# Minibinder design against a bacterial YdhG-like domain-containing protein

The target is a YdhG-like domain-containing protein from Bacteria.

Target sequence: MKNSMDKPETITEYIAQFPPEIQDRLAAIRNLIRELVPEAVEVISYEMAALKYRKKILVYFAAFKNHIGYYATPHTNSAFGEELLHYKVGKGSIQFPHNEPLPLELIARLTLFKANLIDVKVNTEKTLTKSNSLKSIDSNP

Starting minibinder: ESFFEKIFKAARKLPKKEKKARKKLRVIERRYKKSGGNVKKVRRPLLRVFKTPGFFKYVKELLKIQ

A model of the two together, with the target as the first chain:
């Protein structure tokens, strides 16, 4: 049994800290993300549950007294503006109240949007690396 | 029931006037089934469908009914 001084090292340990109803909500988000992006790796980052996809942070999520905090990127919030009008939002963060059902379909779309941003970024990095290699090989002007 | 199965089930319930939306989702569903349920094959095409504002609003309402 861990005492209160230990920090969770896994999402399983992170979730276990909370009451059953909150555990269920956190598990629902965790399971959804794993279904959508099965290659993502679970980590603890900034003392929050997080998943990494292609070596980049996909999302963070955490439970607070009155809400779940879900964090992706400012681009996600700007792209989904109208759909987020009913939630408290910050720079890349969205608060989902405990007293309402989790909007799992919205969370799924936010997660897929971020995964696509990661794919675009990683693929652009690979294209630039490949182009630079071809330029260095061309010795005949 | 998985998120993808919910989406494809909802697509079958779209009304006739949403023929374009239904066709797009059926193509994605066929790709999903042909790949043996490989989520990588369908998540980018599905995101493109969700970016269509009018189409997404309708699919969103159908998912809430599920």
């Amino acid at each position: 049994m861990k005492n209160s001084m230990d920090k969770p090292e896994t999402i399983t340990e992170y979730i276990a800290q909370f009451p059953p109803e909150i555990q269920d909500r956190l598990a629902a988000i965790r399971n959804l993300i794993r279904e959508l992006v099965p290659e993502a790796v679970e980590v603890i980052s900034y003392e929050m549950a997080a998943l990494k996809y292609r070596k980049k942070i996909l999302v963070y999520f955490a439970a607070f007294k009155n809400h779940i905090g879900y964090y992706a990127t400012p681009h996600t919030n700007s792209a989904f503006g109208e759909e987020l009008l009913h939630y408290k939002v910050g720079k890349g963060s969205i608060q989902f109240p405990h007293n309402e059902p989790l909007p799992l379909e919205l969370i799924a779309r936010l997660t897929l949007f971020k995964a696509n941003l990661i794919d675009v970024k990683v693929n652009t990095e690979k294209t630039l690396t490949k182009s630079n290699s071809l330029k260095s090989i061309d010795s005949n002007p | 029931e998985s998120f993808f199965e919910k989406i494809f089930k909802a697509a079958r319930k779209l009304p006739k006037k949403e023929k374009k939306a239904r066709k797009k989702l059926r193509v994605i569903e066929r790709r999903y089934k042909k790949s043996g349920g490989n989520v990588k094959k369908v998540r980018r095409p599905l995101l493109r469908v969700f970016k269509t504002p009018g189409f997404f609003k309708y699919v969103k309402e159908l998912l809430k009914i599920q």

All structures here are computed rather than measured, as is every judgment that a change strengthens, weakens or preserves binding.

## Helix 3 and the binder's N-terminus

The first candidate, V39L/R43Y/R44Y/F50W, alters the binder's third helix. V39 rests on target P38, R44 grazes target N116 and D119, and F50 covers target R109 and L112. Binder R43 forms a salt bridge to target E39, hydrogen-bonds to Y53 and the L36 backbone, and lies against L112. By the score, the candidate is far inferior to the starting design, which remains the baseline. No reliable complex is predicted. Tyrosine cannot reproduce arginine's salt bridge, though the other enlarged side chains may also interfere.

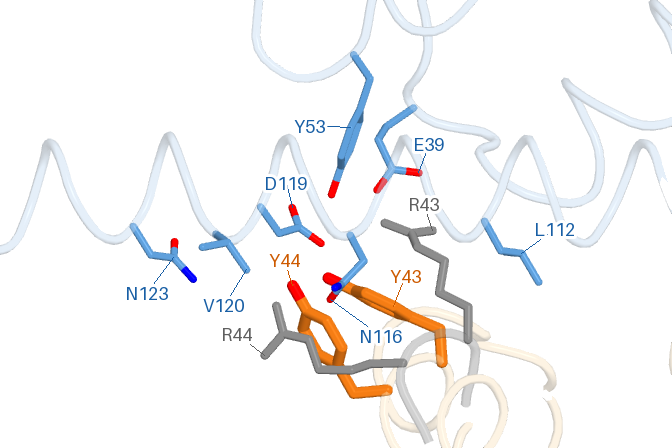
R43Y and R44Y overlaid on the baseline pose near target E39, Y53, L112 and N116, with old side chains gray, new ones orange and target residues blue. These views use one predicted model apiece and draw its polar contacts as dashes; some don't hold up in repeat predictions, and the text doesn't count them.

F3R/F4V/R43W/F50S revisits positions 43 and 50 and reaches into helix 1. There F3 sits against target L32, L36 and A108, with a backbone hydrogen bond to E35, while F4 leans on L36. This too is far inferior, and its placement on the target is uncertain. Removing three phenylalanines along with R43 probably sacrifices both nonpolar and polar contact.

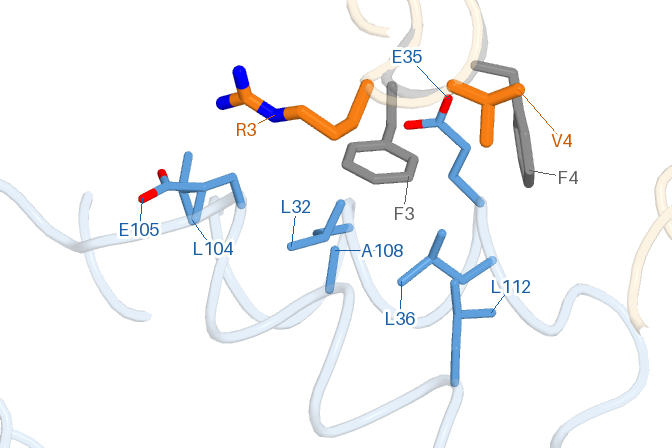
F3R and F4V overlaid on the baseline pose, by target L32, E35, L36 and A108.

V39A/F50I/K51I trims the side chains facing target P38, R109 and L112, and replaces a lysine with no consistent partner. The score is essentially unchanged, so the baseline stays. A39 still reaches P38, I50 only brushes R109 and L112, and I51 finds no partner either. Neither valine at 39 nor a ring at 50 appears essential.

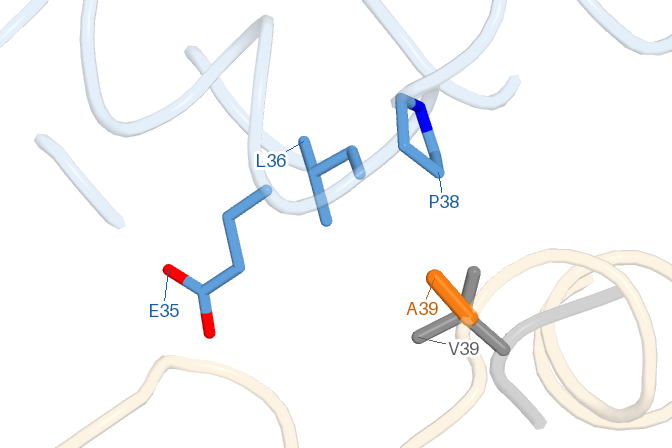
V39A beside target E35, L36 and P38.

In R43H/K51M/F56V/K60E, positions 43 and 51 change together with two in helix 4: F56, which contacts target E83 and R109, and K60, which skims target E105. The result is far inferior, with no dependable binding mode. Histidine is shorter than arginine and mostly uncharged, making it an unlikely substitute, and E60 could be repelled by E105.

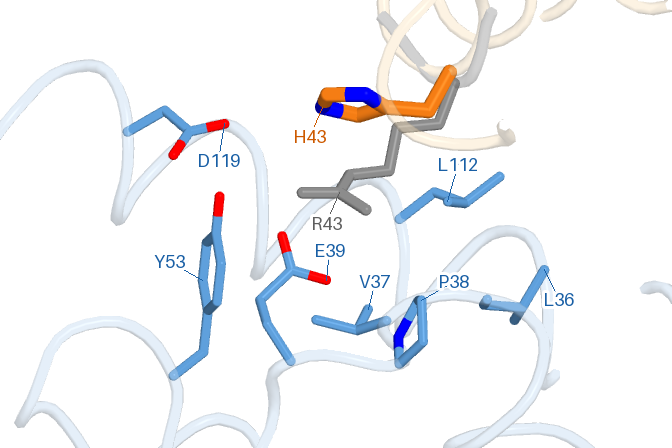
R43H overlaid on the baseline pose, near target L36, E39, Y53 and L112.

S2H/V39W/K40N replaces a serine that hydrogen-bonds to target E35, the valine on target P38 and a lysine lying along target E39. It scores as far inferior, and the model cannot place it reliably even with R43 intact. Tryptophan may be too large beside P38, or the loss of positive charge near E39 may matter.

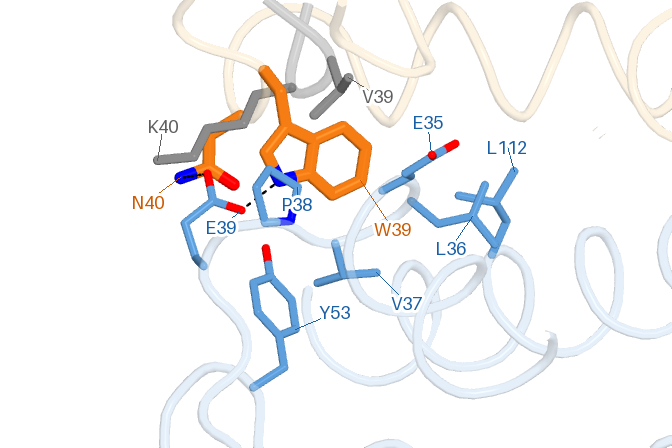
V39W and K40N near target L36, P38 and E39.

## Where helices 3 and 4 meet the target

L47I/F50L/F56Y/K64R starts from L47, which is seated on target L112, F113 and N116. It also changes both phenylalanines flanking target R109, and K64, which has no regular contact. The candidate is level with the baseline and is not kept. I47 loses F113, L50 just grazes L112, and Y56 meets target F80 and R109. This region seems to tolerate conservative exchanges.

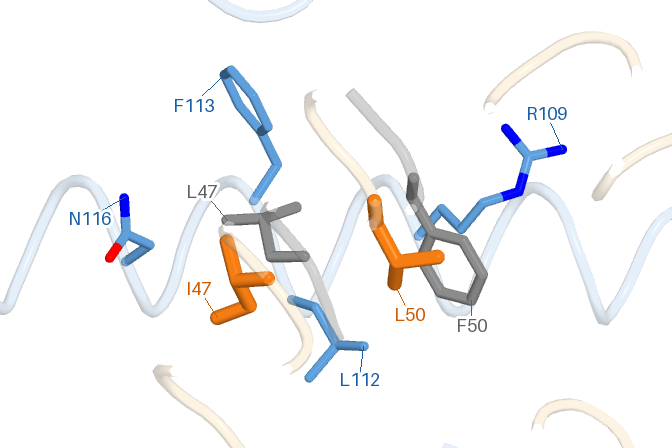
L47I and F50L facing target R109, L112, F113 and N116.

K40R/F50L/F56A lengthens the basic residue beside target E39 and removes both rings around R109. Again the score hardly moves, and the baseline stands. R40 adds a salt bridge to E39, L50 rests on R109, and A56 keeps only a faint touch on target E83 and R109. The new bridge may offset the lost contact, or the rings may contribute little.

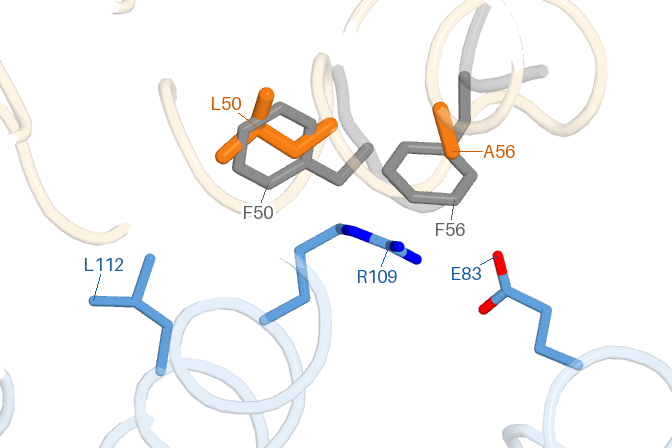
F56A and F50L with target E83, R109 and L112.

S2K/V39M/R43N/F56W changes the binder's partners for target E35 and P38, the arginine bridging to E39, and the ring on E83 and R109. The score rates it far inferior, and no trustworthy complex emerges. Asparagine can form hydrogen bonds but lacks arginine's reach and charge, which is one plausible cause among several.

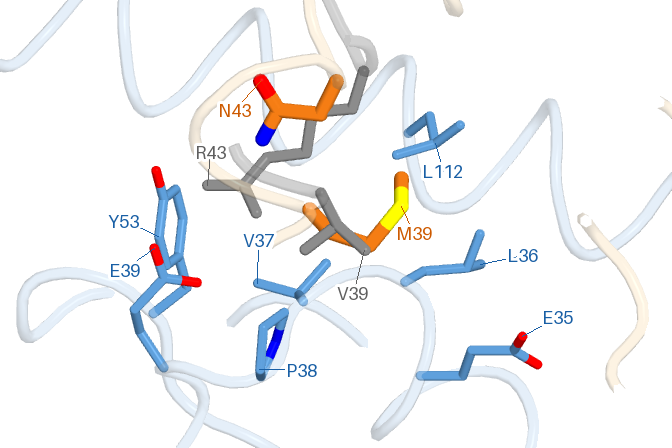
R43N and V39M near target L36, P38, E39 and Y53.

K40R/R44K/K51M/F56A repeats the substitutions facing target E39 and R109. It also exchanges R44, at the fringe of target N116 and D119, and the unengaged K51. This candidate is far superior by the score and becomes the baseline. R40 bridges to E39, K44 grazes N116, A56 sits clear of the target, and M51 now lies against target F80 and F113.

A flexible, nonpolar methionine suits those aromatic rings and is the likeliest source of the gain, since K40R and F56A brought no advance alongside F50L. Its effect is not isolated, however, and it did not rescue the candidate carrying R43H.

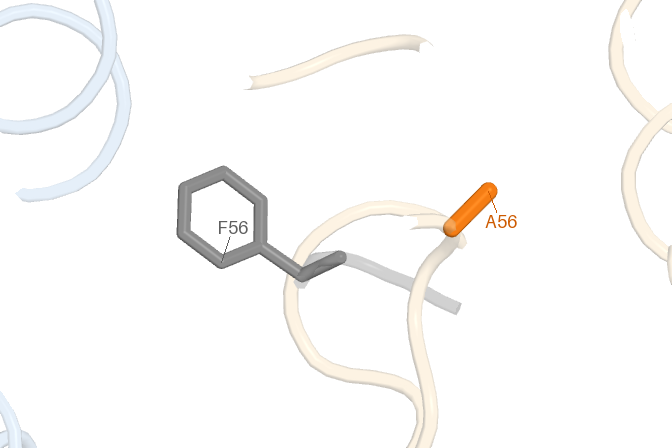
F56A with the old binder overlaid on the new pose, where no target residue is near enough to be drawn.

## Around target L36 and L112

F3R/K44V/L47Y/K60R alters F3 on target L32, L36 and A108, K44 near target N116, and L47 on L112, F113 and N116. K60 now forms a salt bridge to target E83 and touches E105. The candidate is far inferior to the new baseline. R3 pairs with target E35 but abandons the nonpolar patch, V44 contacts N116, and R60 bridges to E105. Y47 keeps leucine's partners, yet M51 loses F113, and binder R40 approaches the like-charged target R54. The new salt bridges apparently cannot repay the lost hydrophobic contact.

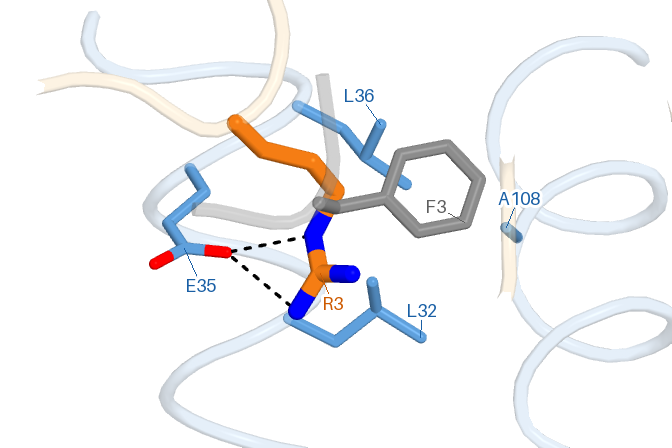
F3R among target L32, E35, L36 and A108.

V39P/K44I/L47E/K64M changes the residues at target P38 and N116, the leucine on L112 and F113, and the free K64. It is far inferior by the score and has no well-defined pose. Glutamate would put a charge against nonpolar side chains, and proline could distort helix 3, so either might be responsible.

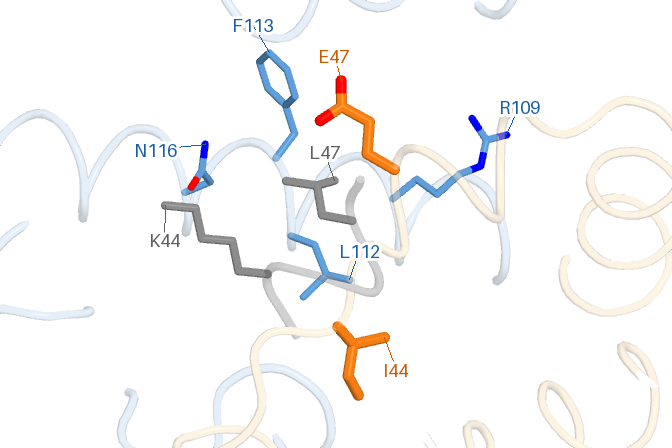
L47E and K44I overlaid on the baseline pose, by target R109, L112, F113 and N116.

F3Y/F4Y/L47I/L63I adds hydroxyls to the two rings near target E35 and L36, and swaps in isoleucine against target L112 and E105. The score finds it inferior. Y3 loses target L32, Y4 gains a hydrogen bond to the L36 backbone, and both isoleucines retain the leucines' partners. Binder R43 gains a bridge to target D119, while R40 loses its close fit against E39 and nears R54. That shift may outweigh the added polar bonds.

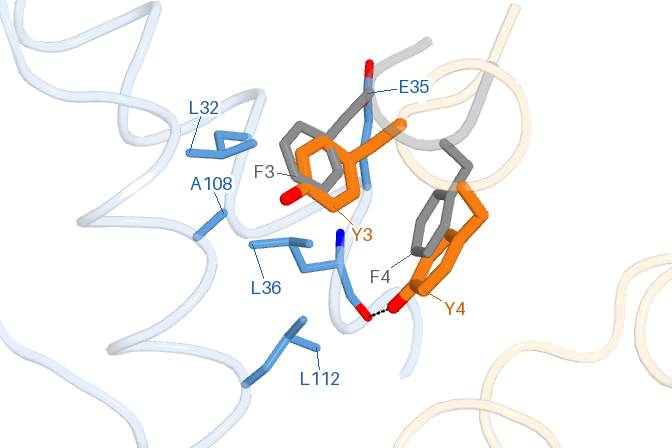
F3Y and F4Y near target L32, E35, L36 and A108.

S2N/F3W/F4I/F50Y changes S2, now only glancing off target E35, and the phenylalanines on the L36 patch and on R109 and L112. This candidate is also inferior. W3 trades target L36 for L104 and E105, N2 meets E35, I4 holds L36, and Y50 keeps its predecessor's partners. Binder V39 also reaches L36. The larger ring may fit less well, but these contacts do not clearly explain the decline.

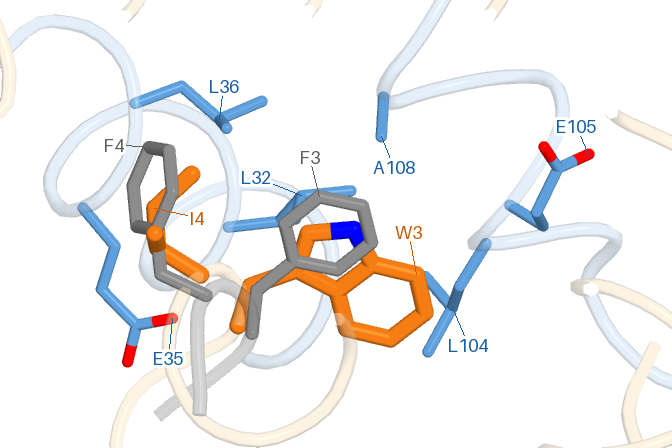
F3W and F4I with target L32, L36, L104, E105 and A108.

F3A/F4W/R43Y/K60R shrinks one ring at target L36 and enlarges the other, while replacing the binder's salt-bridge partners for target E39 and E83. It comes out far inferior, with no credible docked structure. Alanine probably leaves the nonpolar patch uncovered, and tyrosine again removes R43's charge.

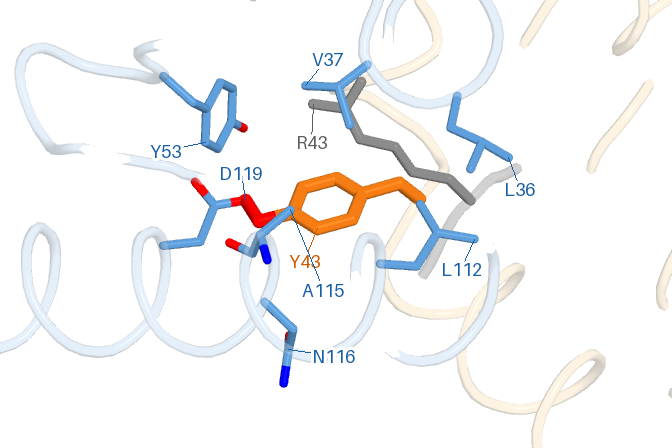
R43Y overlaid on the baseline pose, near target L36, Y53, L112 and D119.

F3Y/E18F/R22K/F50L combines changes to the rings on target L32, L36 and A108 and on R109 and L112 with two away from the interface. It is superior by the score and is carried forward. Y3 preserves all of phenylalanine's contacts, L50 touches only R109, and F18 and K22 stay off the target. Nothing here accounts for the gain. F3Y and F50L have each appeared in candidates that did not improve, so context or the binder's own fold may matter.

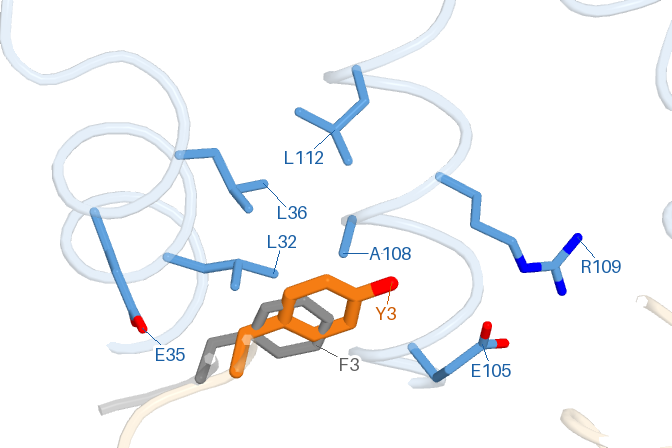
F3Y beside target L32, E35, L36 and A108.

F4I/K24S/E61K replaces the ring leaning on target L36 and two residues without lasting contacts. The score favors it as superior, and it becomes the baseline. I4 lies against both target E35 and L36 and makes a backbone hydrogen bond to E35. Binder S2 settles against E35 and V39 against L36, while S24 and K61 remain unengaged. A smaller residue may let this end sit closer, although F4I was also part of the inferior F3W candidate.

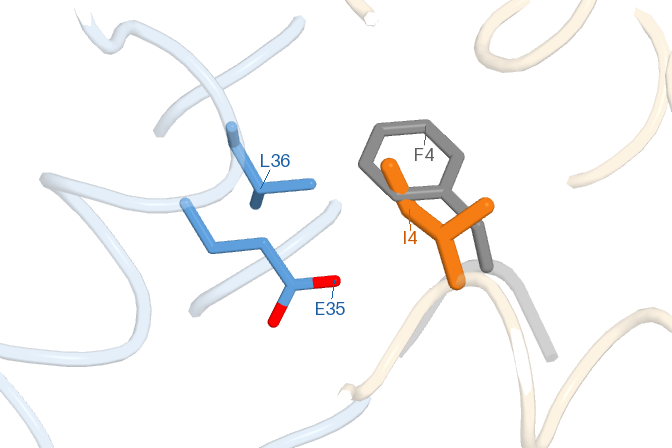
F4I next to target E35 and L36.

## Helix 4 and the charged contacts

K6R/R31I/A56H/I65A changes A56, which skims target E83, E105 and R109, and I65, which rests on target L104. K6 and R31 have no regular partners. This candidate is superior and is adopted. H56 hydrogen-bonds to E83 and lies against R109, A65 lets go of L104, and binder Y3 loses L36. R6 and I31 make no contact. Histidine suits this polar spot, but cannot be credited apart from the other substitutions.

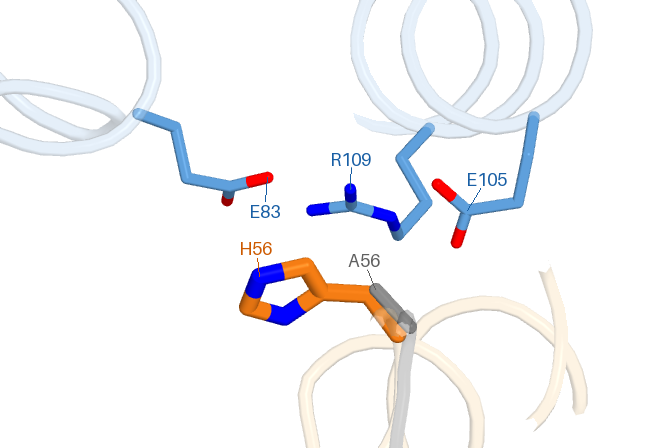
A56H facing target E83, E105 and R109.

N38K/F55V/H56A/Y58E removes that histidine from target E83 and R109 and changes three binder residues that do not engage the target. By the score it is superior, making it the baseline. A56 retains R109, binder L47 gains R109, and K60 gains target E105, while S2's hydrogen bond and I4's contacts with E35 disappear. The histidine's hydrogen bond therefore looks dispensable. K38, V55 and E58 stay off the target, so any benefit from them is presumably indirect, perhaps through how the helices sit together.

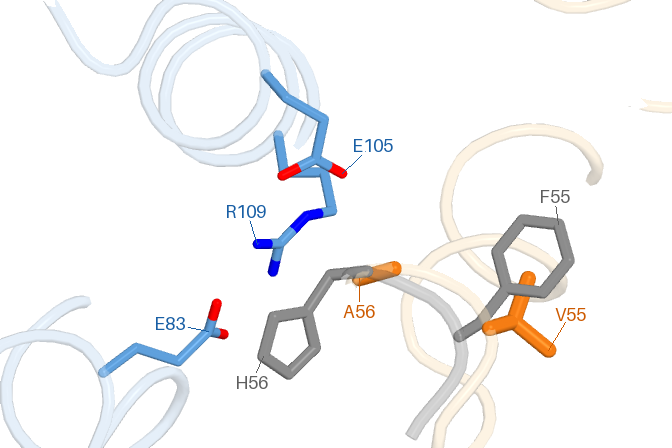
H56A and F55V near target E83, E105 and R109.

R40K/R43F/M51K replaces R40 along target E39, M51 on target F80 and R109, and R43, which keeps its original partners and also touches target V37. The candidate is far inferior, cannot be docked with confidence, and is dropped. Lysines at 40 and 51 were compatible with a bound pose in the starting design, which points to R43F, though losing methionine may contribute.

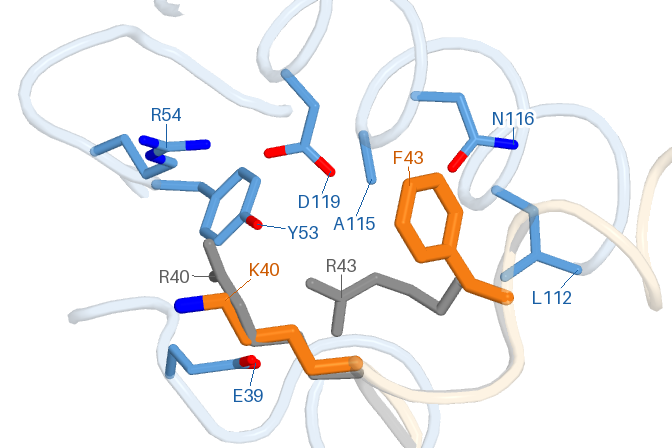
R43F and R40K overlaid on the baseline pose, near target E39, Y53, R54 and L112.

## What the target wants from a binder

The best design is the baseline reached with N38K/F55V/H56A/Y58E. It is far superior to the start by the score, and its interface is predicted with confidence.

Final sequence: ESYIERIFKAARKLPKKFKKAKKSLRVIERIYKKSGGKVRKVRKPLLRVLMTPGVAKEVKKLLKAQ

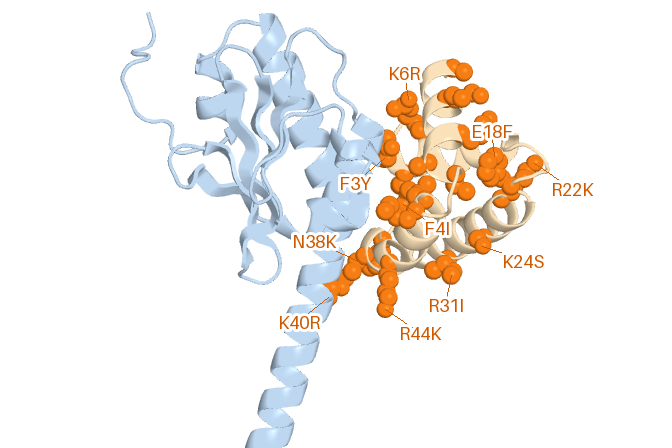
The whole final complex, with the target pale blue, the binder pale orange and side chains that differ from the start as orange spheres.

Above all, the predictions favor arginine at binder position 43, where one long, charged side chain links target E39, Y53 and the L36 backbone while lying against V37 and L112. Every candidate replacing it loses a reliable pose, although each also carries other substitutions.

Around that anchor they favor nonpolar contact: phenylalanine or tyrosine at 3 for target L32 and A108, leucines at 46 and 47 for the surface around L112 and F113, and methionine at 51 reaching F80. Position 39 appears to suit a small residue such as valine or alanine. At the edges, binder R40 lies along target E39, and K60 and L63 meet target E105. Rings are unnecessary at 4, 50 and 56, where isoleucine, leucine and alanine serve.

The predictions argue against charge at 3 or 47, and against bulk or proline at 39, though these lessons also come from combined substitutions. An extra hydrogen bond or salt bridge does not guarantee better predicted binding, and appears a poor trade when it costs hydrophobic contact.